# Fitting a minibinder to an archaeal winged helix protein

How can a small protein cover a surface where greasy side chains lie among charged ones, without stranding a polar group away from water? That is the problem posed by a mostly helical site on a winged helix-turn-helix transcriptional regulator from a Candidatus Woesearchaeota archaeon. The binder is a two-helix chain of 63 residues.

Target sequence: MAEENKEAMRCRTILEVLGKPKEHVEEIIKKLVEKVKENPDSSVLSEKFAEIKPQGETMFSTFVELEIIFKGIESMIDFCFEFMPSSIEVEKPEQLTLRNRDITDFFNDLQARLHDTDMAARTLQAERDMLKRNFKIMIGNMITVLIKIGRNTLEDLSKYTGINKEEIQKHIEKLVEEGKIKEEGGVFTL

Starting binder: NKIRELRRAFRRLERIFALIERNVDNGGDDDDIDELLEEAMKVFKKAAKLFREIDKEMEEAEQ

Here is the predicted structure of the unmutated complex.
Amino acid sequence: MAEENKEAMRCRTILEVLGKPKEHVEEIIKKLVEKVKENPDSSVLSEKFAEIKPQGETMFSTFVELEIIFKGIESMIDFCFEFMPSSIEVEKPEQLTLRNRDITDFFNDLQARLHDTDMAARTLQAERDMLKRNFKIMIGNMITVLIKIGRNTLEDLSKYTGINKEEIQKHIEKLVEEGKIKEEGGVFTL
Amino acid sequence: NKIRELRRAFRRLERIFALIERNVDNGGDDDDIDELLEEAMKVFKKAAKLFREIDKEMEEAEQ
Repeated sequence: MAEENKEAMRCRTILEVLGKPKEHVEEIIKKLVEKVKENPDSSVLSEKFAEIKPQGETMFSTFVELEIIFKGIESMIDFCFEFMPSSIEVEKPEQLTLRNRDITDFFNDLQARLHDTDMAARTLQAERDMLKRNFKIMIGNMITVLIKIGRNTLEDLSKYTGINKEEIQKHIEKLVEEGKIKEEGGVFTL
Repeated sequence: NKIRELRRAFRRLERIFALIERNVDNGGDDDDIDELLEEAMKVFKKAAKLFREIDKEMEEAEQ
């Protein structure tokens, strides 16, 4: 910013953590607060840690509510990008005056970050789809080999793959549909 | 990392499957085929576990 905006800002903010196991989540939230306190451009006035809660089947979540004084709006904005709080409320001052350049810089940074997050998510989904496809091919190859060595009933295929009968039936049906295997009287052949 | 481990498991399975097929085609010893099958089952089980862990982690990351 070409001209400094040094009006101190008092904010209430919430940082959230999601992870596993429970002890790791507790460690991470505490480390986050320690990292916030290392910033010379802000002062933490209070910290209120929440209880750690289960989130879905395998994950845990928690949050901390912080009251922070920032030396200026630039420090607050930097905090938001670094720590990605789930909420921030500016308590003081009641009103701010910003230059158009300051507003422009903020929204361009935000837009770039949103774009990068979207691209990372799309890349992750593409990789997941590729791994899923490759694993389905491997299941089919395992089925084919088992049939070739005489392990050619639904019970055999389920036993040797470790995949339950209902699930492996779907893979078998696809292979039959593709003409890669045949079914006759509960026995599969190539 | 887990993805790399999974890819390595896939390559090993492909190699084992090729060896089984070669032994079957050449009238190989049933004991050799059973030994290869046992190894394939072990590697396949590891691959399935890795895949489910990766898939779950990726699904949670998308939320």

All structures and binding effects here are computed, not measured. Each round mutates the baseline, meaning the best design so far. Residues numbered above 100 belong to the target, and the rest to the binder unless stated otherwise.

## Round 1: p.Phe17Met

Problem: Phe17, in the first helix, lies against target Met138, Asn141, Met142 and Val145. What does p.Phe17Met do?

Solution: Predicted affinity falls sharply, and the baseline stays. Methionine keeps the other partners but loses Met138, while Phe44 loses Met142. A flexible chain probably fills this space less well than a broad ring.

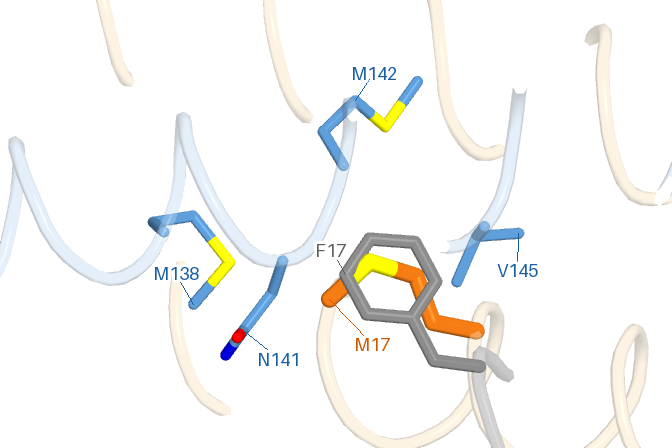
Close-up of p.Phe17Met, with the old side chain gray, the new one orange and target Met138, Asn141, Met142 and Val145 blue. Here and below, any dashes link polar atoms that lie close in one sampled model; the text counts only contacts that most of the models share.

## Round 2: p.Phe44Tyr

Problem: In the second helix, Phe44 meets target Phe135, Met138, Ile139, Met142, Thr161 and Ile163. How does p.Phe44Tyr fare?

Solution: It is a much poorer predicted binder and is discarded. Tyrosine loses Met138, Ile139 and Ile163. Its hydroxyl is likely costly to bury in such a greasy pocket.

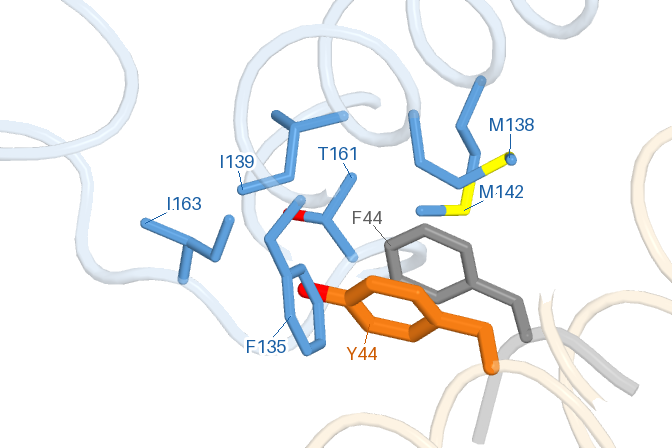
Position 44 under p.Phe44Tyr, among target Phe135, Met138, Ile139, Met142, Thr161 and Ile163.

## Round 3: p.Leu37Phe

Problem: Leu37, in the second helix, rests against target Ile149 and Tyr160. What follows from p.Leu37Phe?

Solution: The modelled interaction gets far weaker, so leucine stays. The ring keeps Tyr160 and trades Ile149 for Leu146, while Met41 loses Tyr160 and Phe44 loses Met138. The extra bulk may disturb packing along the helix.

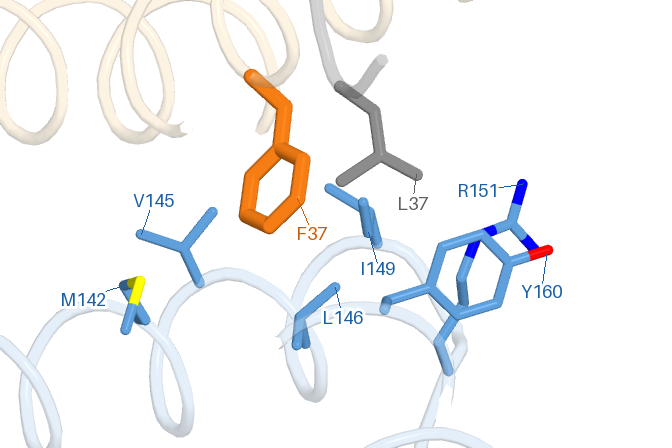
The p.Leu37Phe mutation beside target Leu146, Ile149 and Tyr160.

## Round 4: p.Leu37Val

Problem: What if p.Leu37Val shortens that same side chain beside Ile149 and Tyr160?

Solution: Predicted affinity falls, and leucine again stays. Valine touches Ile149 but seems too short for Tyr160. Both rounds suggest that size and shape matter here as well as hydrophobicity.

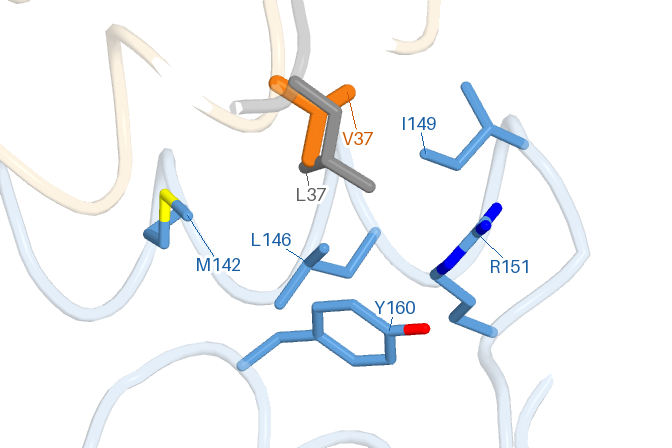
The p.Leu37Val mutation near target Ile149 and Tyr160.

## Round 5: p.Glu62Tyr

Problem: Near the binder's C-terminus, Glu62 forms a salt bridge with target Arg128. What is the effect of p.Glu62Tyr?

Solution: Predicted affinity is about the same, and the baseline stands. Tyrosine gives up the bridge and only grazes Gln125, suggesting that this peripheral charge pair contributes little.

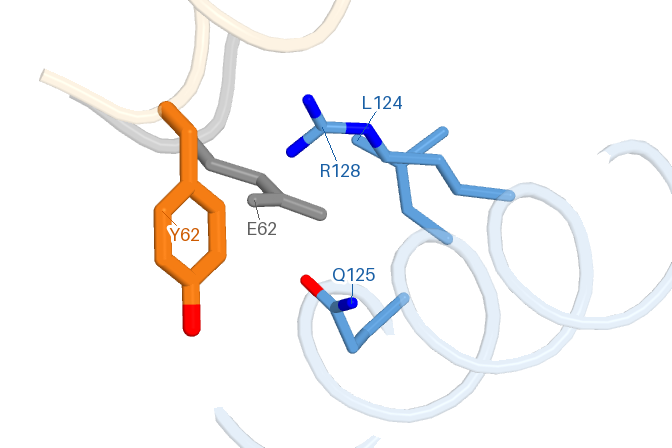
Close-up of p.Glu62Tyr with target Leu124, Gln125 and Arg128.

## Round 6: p.Arg7Ile

Problem: Arg7, early in the first helix, pairs with target Glu127. How does p.Arg7Ile compare?

Solution: It is predicted to diminish binding and is dropped. Isoleucine finds no lasting partner, and Ile3 leaves Leu131, although Met58 gains it. Losing the charge pair and loosening this end of the helix may both contribute.

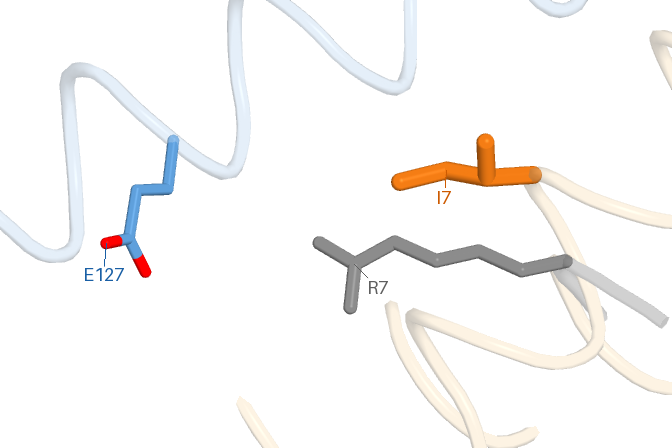
The p.Arg7Ile mutation and target Glu127.

## Round 7: p.Ile3Leu, p.Val24Gln, p.Phe44Trp and p.Glu59Tyr

Problem: Ile3 contacts target Leu131, Val24 contacts Lys148, Phe44 fills the pocket around Met142, and Glu59 brushes Arg128. What do p.Ile3Leu, p.Val24Gln, p.Phe44Trp and p.Glu59Tyr do together?

Solution: The modelled interaction is essentially unchanged, so none is kept. Leu3 only skims Leu131, Gln24 meets Ile149, and Tyr59 lies against Arg128. Trp44 retains the pocket contacts except Ile163 and hydrogen-bonds to the Thr161 backbone. The Arg7 bridge disappears, so it may not be indispensable. Individual gains and losses could be cancelling.

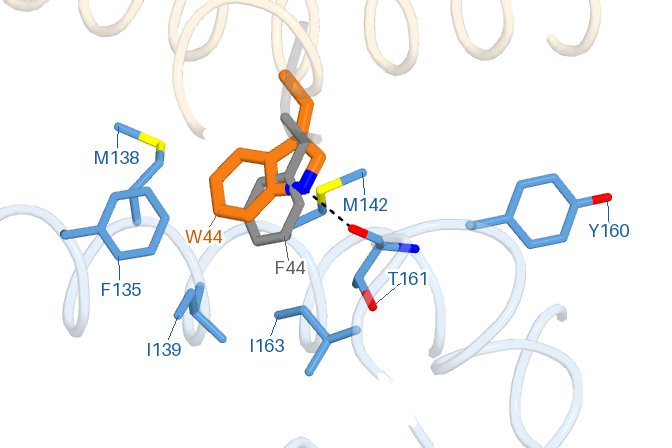
The p.Phe44Trp mutation among target Phe135, Met138, Ile139, Met142, Thr161 and Ile163.

## Round 8: p.Met41Arg

Problem: Met41, midway along the second helix, leans on Tyr160 of the target. Where does p.Met41Arg lead?

Solution: The variant is a poorer predicted binder and is set aside. Arginine still touches Tyr160, but Phe44 loses Thr161, and Lys148 exchanges Val24 and Asp25 for Glu21. A positive charge may be unwelcome near target Lys159.

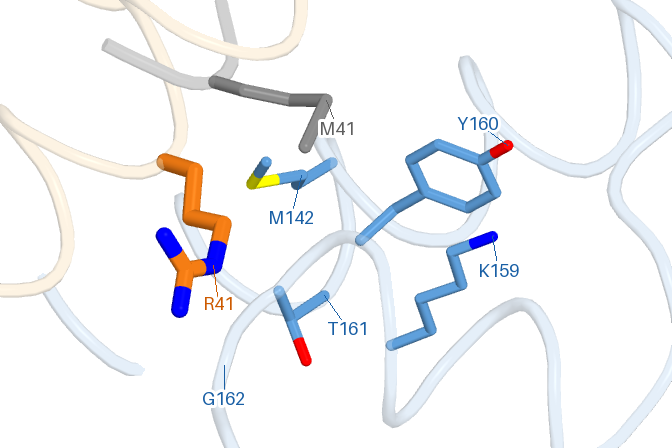
Close-up of p.Met41Arg with target Lys159, Tyr160 and Thr161.

## Round 9: p.Ile33Val

Problem: Ile33, near the start of the second helix, makes glancing contact with target Ile149. What does p.Ile33Val bring?

Solution: Predicted affinity hardly moves, and the baseline remains. Valine settles against Ile149, while distant Ile3 loses Leu131. Either branched side chain appears adequate at this edge.

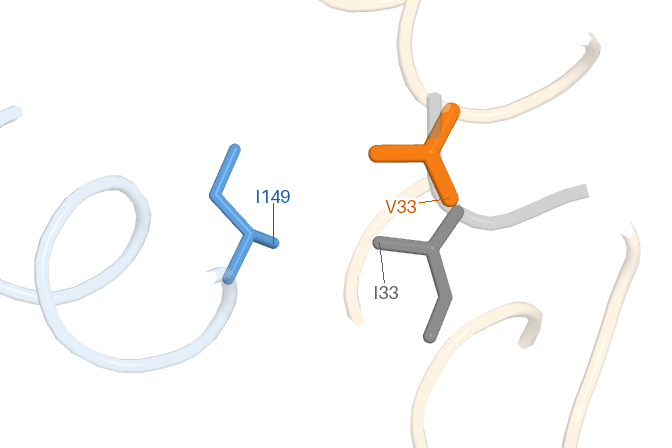
The p.Ile33Val mutation beside target Ile149.

## Round 10: p.Ala47Leu

Problem: Ala47, in the second helix, just reaches target Phe135. What happens with p.Ala47Leu?

Solution: The modelled interaction gets much weaker, so alanine stays. Leucine does engage Phe135, and other contacts appear, but Phe44 loses Ile163 and both Val24 and Asp25 lose Lys148. The larger side chain may wedge the binder out of position.

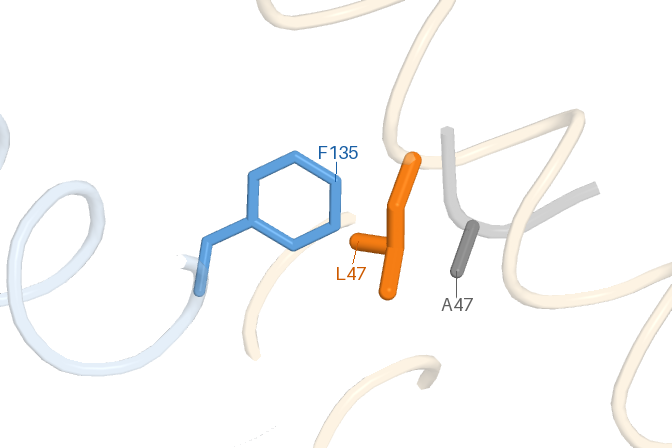
The p.Ala47Leu mutation next to target Phe135.

## Round 11: p.Phe10Ser, p.Ile20Leu, p.Leu37Phe and p.Met41Trp

Problem: Phe10 covers target Asn134, Phe135 and Met138, Ile20 touches Val145, Leu37 meets Ile149 and Tyr160, and Met41 also meets Tyr160. How do p.Phe10Ser, p.Ile20Leu, p.Leu37Phe and p.Met41Trp fare together?

Solution: Predicted affinity falls steeply, and all are discarded. The variant has no reliable placement on the target, so its contacts cannot be read. Phe37 was already unfavorable alone, but the other mutations' shares are unknown.

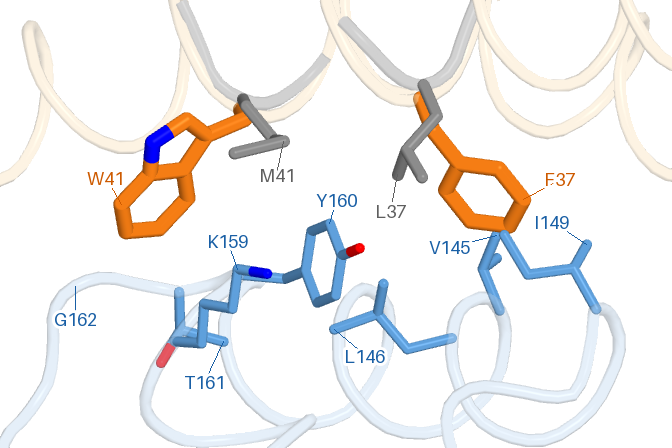
The p.Leu37Phe and p.Met41Trp mutations near target Ile149 and Tyr160, with the variant overlaid on the baseline's pose.

## Round 12: p.Phe10Leu

Problem: What does p.Phe10Leu alone do to the first helix's contact with Asn134, Phe135 and Met138?

Solution: It is predicted to diminish binding, so phenylalanine stays. Leucine retains only Met138, and Phe51 loses Leu131. The ring probably provides reach that a smaller side chain lacks.

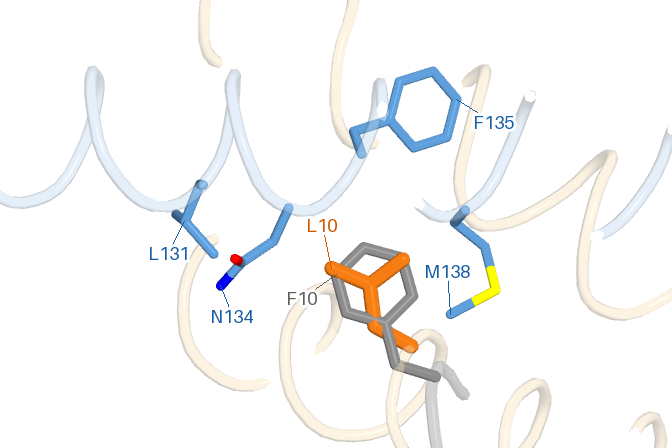
Close-up of p.Phe10Leu with target Asn134, Phe135 and Met138.

## Round 13: p.Glu21Thr

Problem: Glu21, late in the first helix, lightly touches target Val145 and Lys148. What comes of p.Glu21Thr?

Solution: Predicted affinity rises, and Thr21 enters the baseline. Threonine nestles against Lys148, although distant polar links to target Glu57 and Thr58 vanish. A compact side chain may suit the lysine's hydrocarbon stem better than a loosely engaged glutamate, especially as Asp25 already supplies a countercharge.

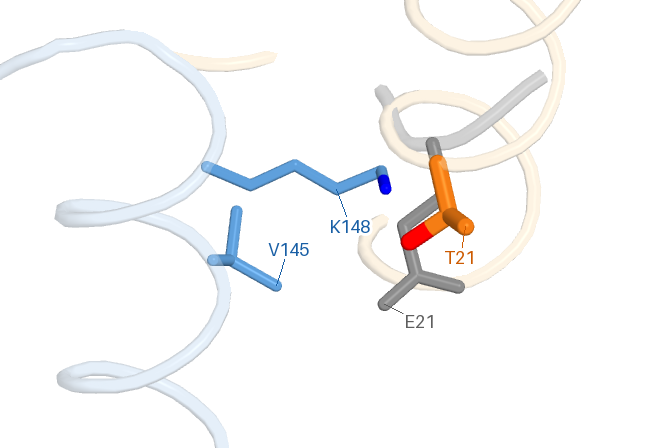
The p.Glu21Thr mutation with target Val145 and Lys148.

## Round 14: p.Asp55Ala

Problem: Asp55, late in the second helix, forms a salt bridge with target Arg128. How does p.Asp55Ala affect the design?

Solution: Alanine makes a far poorer predicted binder and is not kept. It has no stable target contact, and Glu59 also loses a bridge to Arg128. Unlike Glu62, Asp55 seems to anchor this arginine.

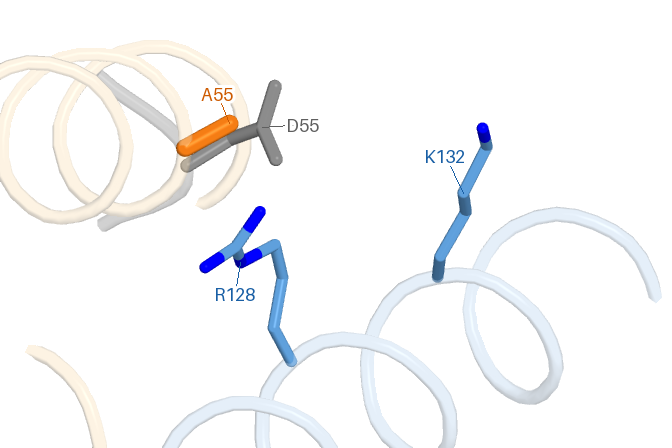
The p.Asp55Ala mutation near target Arg128 and Lys132.

## Round 15: p.Phe17Arg

Problem: Phe17 still spans target Met138, Asn141, Met142 and Val145. What is the result of p.Phe17Arg?

Solution: The mutation is predicted to diminish binding greatly, and the baseline holds. Arginine keeps Asn141 and Val145 but loses both methionines. Like Met17, it probably cannot match the ring's packing, and it also brings charge to a greasy patch.

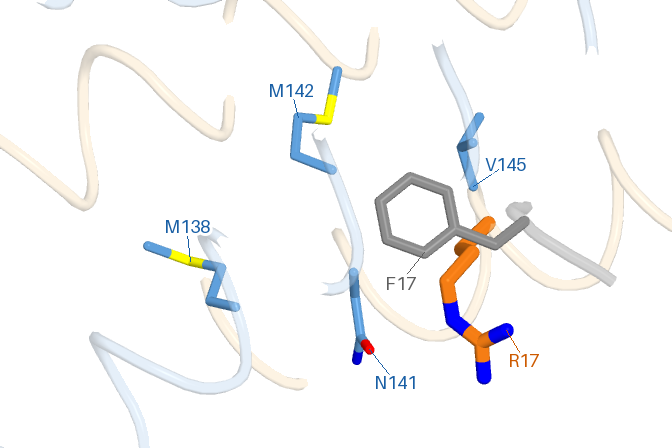
Close-up of p.Phe17Arg with target Met138, Asn141, Met142 and Val145.

## Round 16: p.Phe51Tyr

Problem: Phe51, in the second helix, sits against target Leu131, Lys132 and Phe135. What does p.Phe51Tyr do?

Solution: The modelled interaction gets stronger, and Tyr51 joins Thr21 in the baseline. The partners are unchanged, so contacts do not explain the gain. Beside Lys132, the hydroxyl may have access to water that it would lack at position 44.

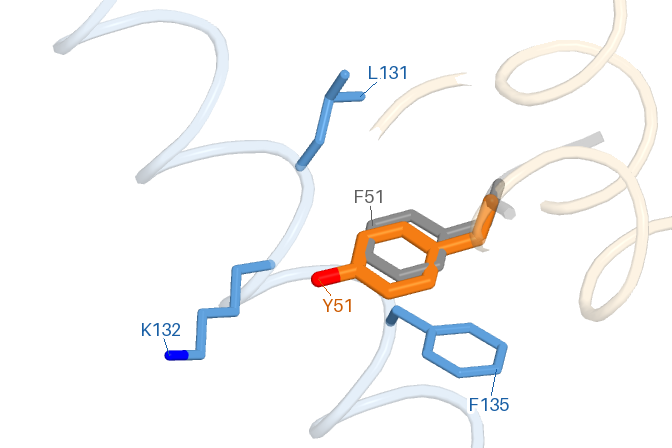
The p.Phe51Tyr mutation against target Leu131, Lys132 and Phe135.

## Round 17: p.Ile3Pro, p.Ala9Leu, p.Met41Glu and p.Glu62Leu

Problem: Ile3 touches target Leu131, Ala9 has no regular partner, Met41 touches Tyr160, and Glu62 pairs with Arg128. What follows from combining p.Ile3Pro, p.Ala9Leu, p.Met41Glu and p.Glu62Leu?

Solution: The set is predicted to boost binding, and all four enter the baseline. Pro3 and Leu9 make no sustained target contact. Glu41 keeps Tyr160, and Leu62 lies against Ala121, Leu124 and Gln125. Lys45 now touches Thr161 and hydrogen-bonds to the Lys159 backbone. New packing at the helix end or an acid near Lys159 could help, but no single mutation can be credited.

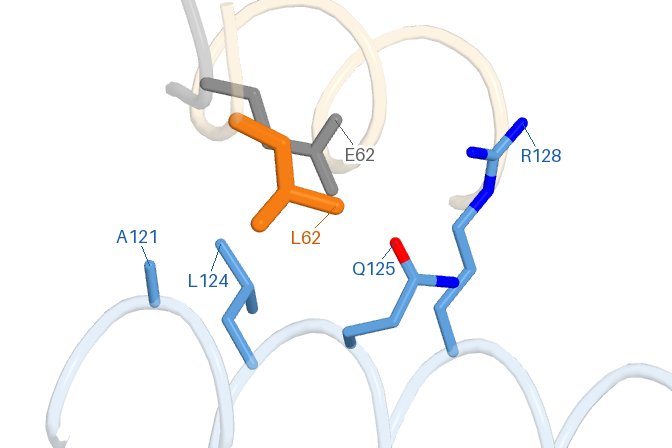
The p.Glu62Leu mutation with target Ala121, Leu124, Gln125 and Arg128.

## Round 18: p.Leu13Arg

Problem: Leu13, between Phe10 and Phe17 on the first helix, contacts target Met138. How does p.Leu13Arg fare?

Solution: Predicted affinity falls a long way, so leucine stays. Arginine still reaches Met138, but Phe17 loses it, Phe10 loses Asn134, and Thr21 loses Lys148. A long, charged side chain likely unsettles this hydrophobic row.

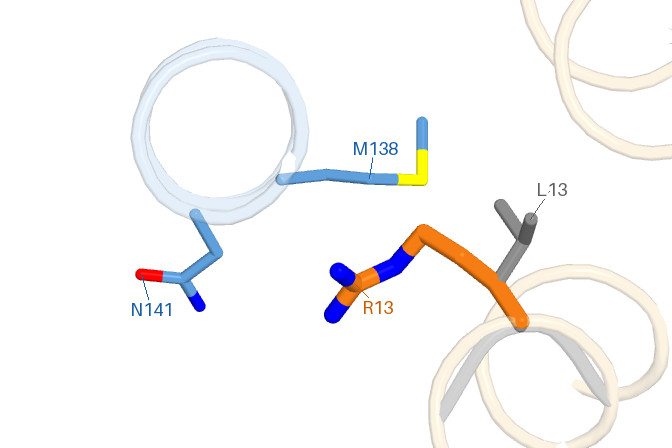
The p.Leu13Arg mutation near target Met138 and Asn141, with the old binder overlaid on the new pose.

## What does this target want?

The best design is the one from round 17, carrying p.Ile3Pro, p.Ala9Leu, p.Glu21Thr, p.Met41Glu, p.Phe51Tyr and p.Glu62Leu. It is a far better predicted binder than the start, and its interface is modelled with confidence.

Final binder: NKPRELRRLFRRLERIFALITRNVDNGGDDDDIDELLEEAEKVFKKAAKLYREIDKEMEEALQ

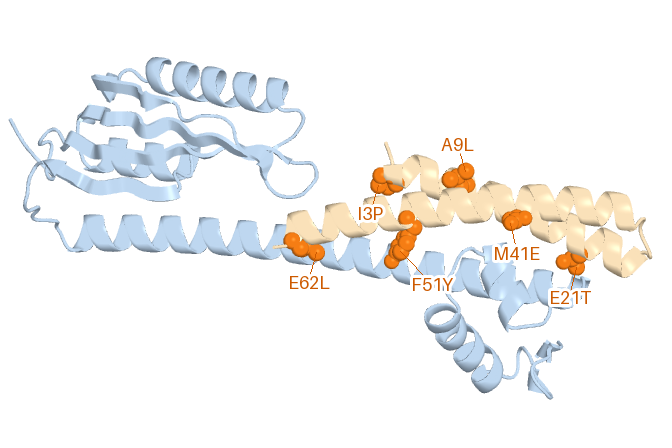
The whole final complex, with the target pale blue, the binder pale orange and side chains that differ from the start as orange spheres.

The predictions favor a closely fitted hydrophobic core over target Phe135, Met138, Met142 and Val145, with phenylalanine at binder positions 10, 17 and 44 and leucine at 13. Tryptophan at 44 is tolerated, though only seen alongside other mutations. Position 37 prefers leucine against Ile149 and Tyr160, and position 47 prefers small alanine.

Around that core, the predictions favor Asp55 paired with Arg128, compact Thr21 against Lys148, and Tyr51 beside Lys132. Glu41 and Leu62 are supported only as part of a group, and position 33 accepts either isoleucine or valine.

The changes they disfavor are arginine at 13, 17 or 41, a hydroxyl in the pocket at 44, extra bulk at 37 or 47, smaller side chains at 10, 17 or 37, isoleucine in place of Arg7, and removal of the acid at 55.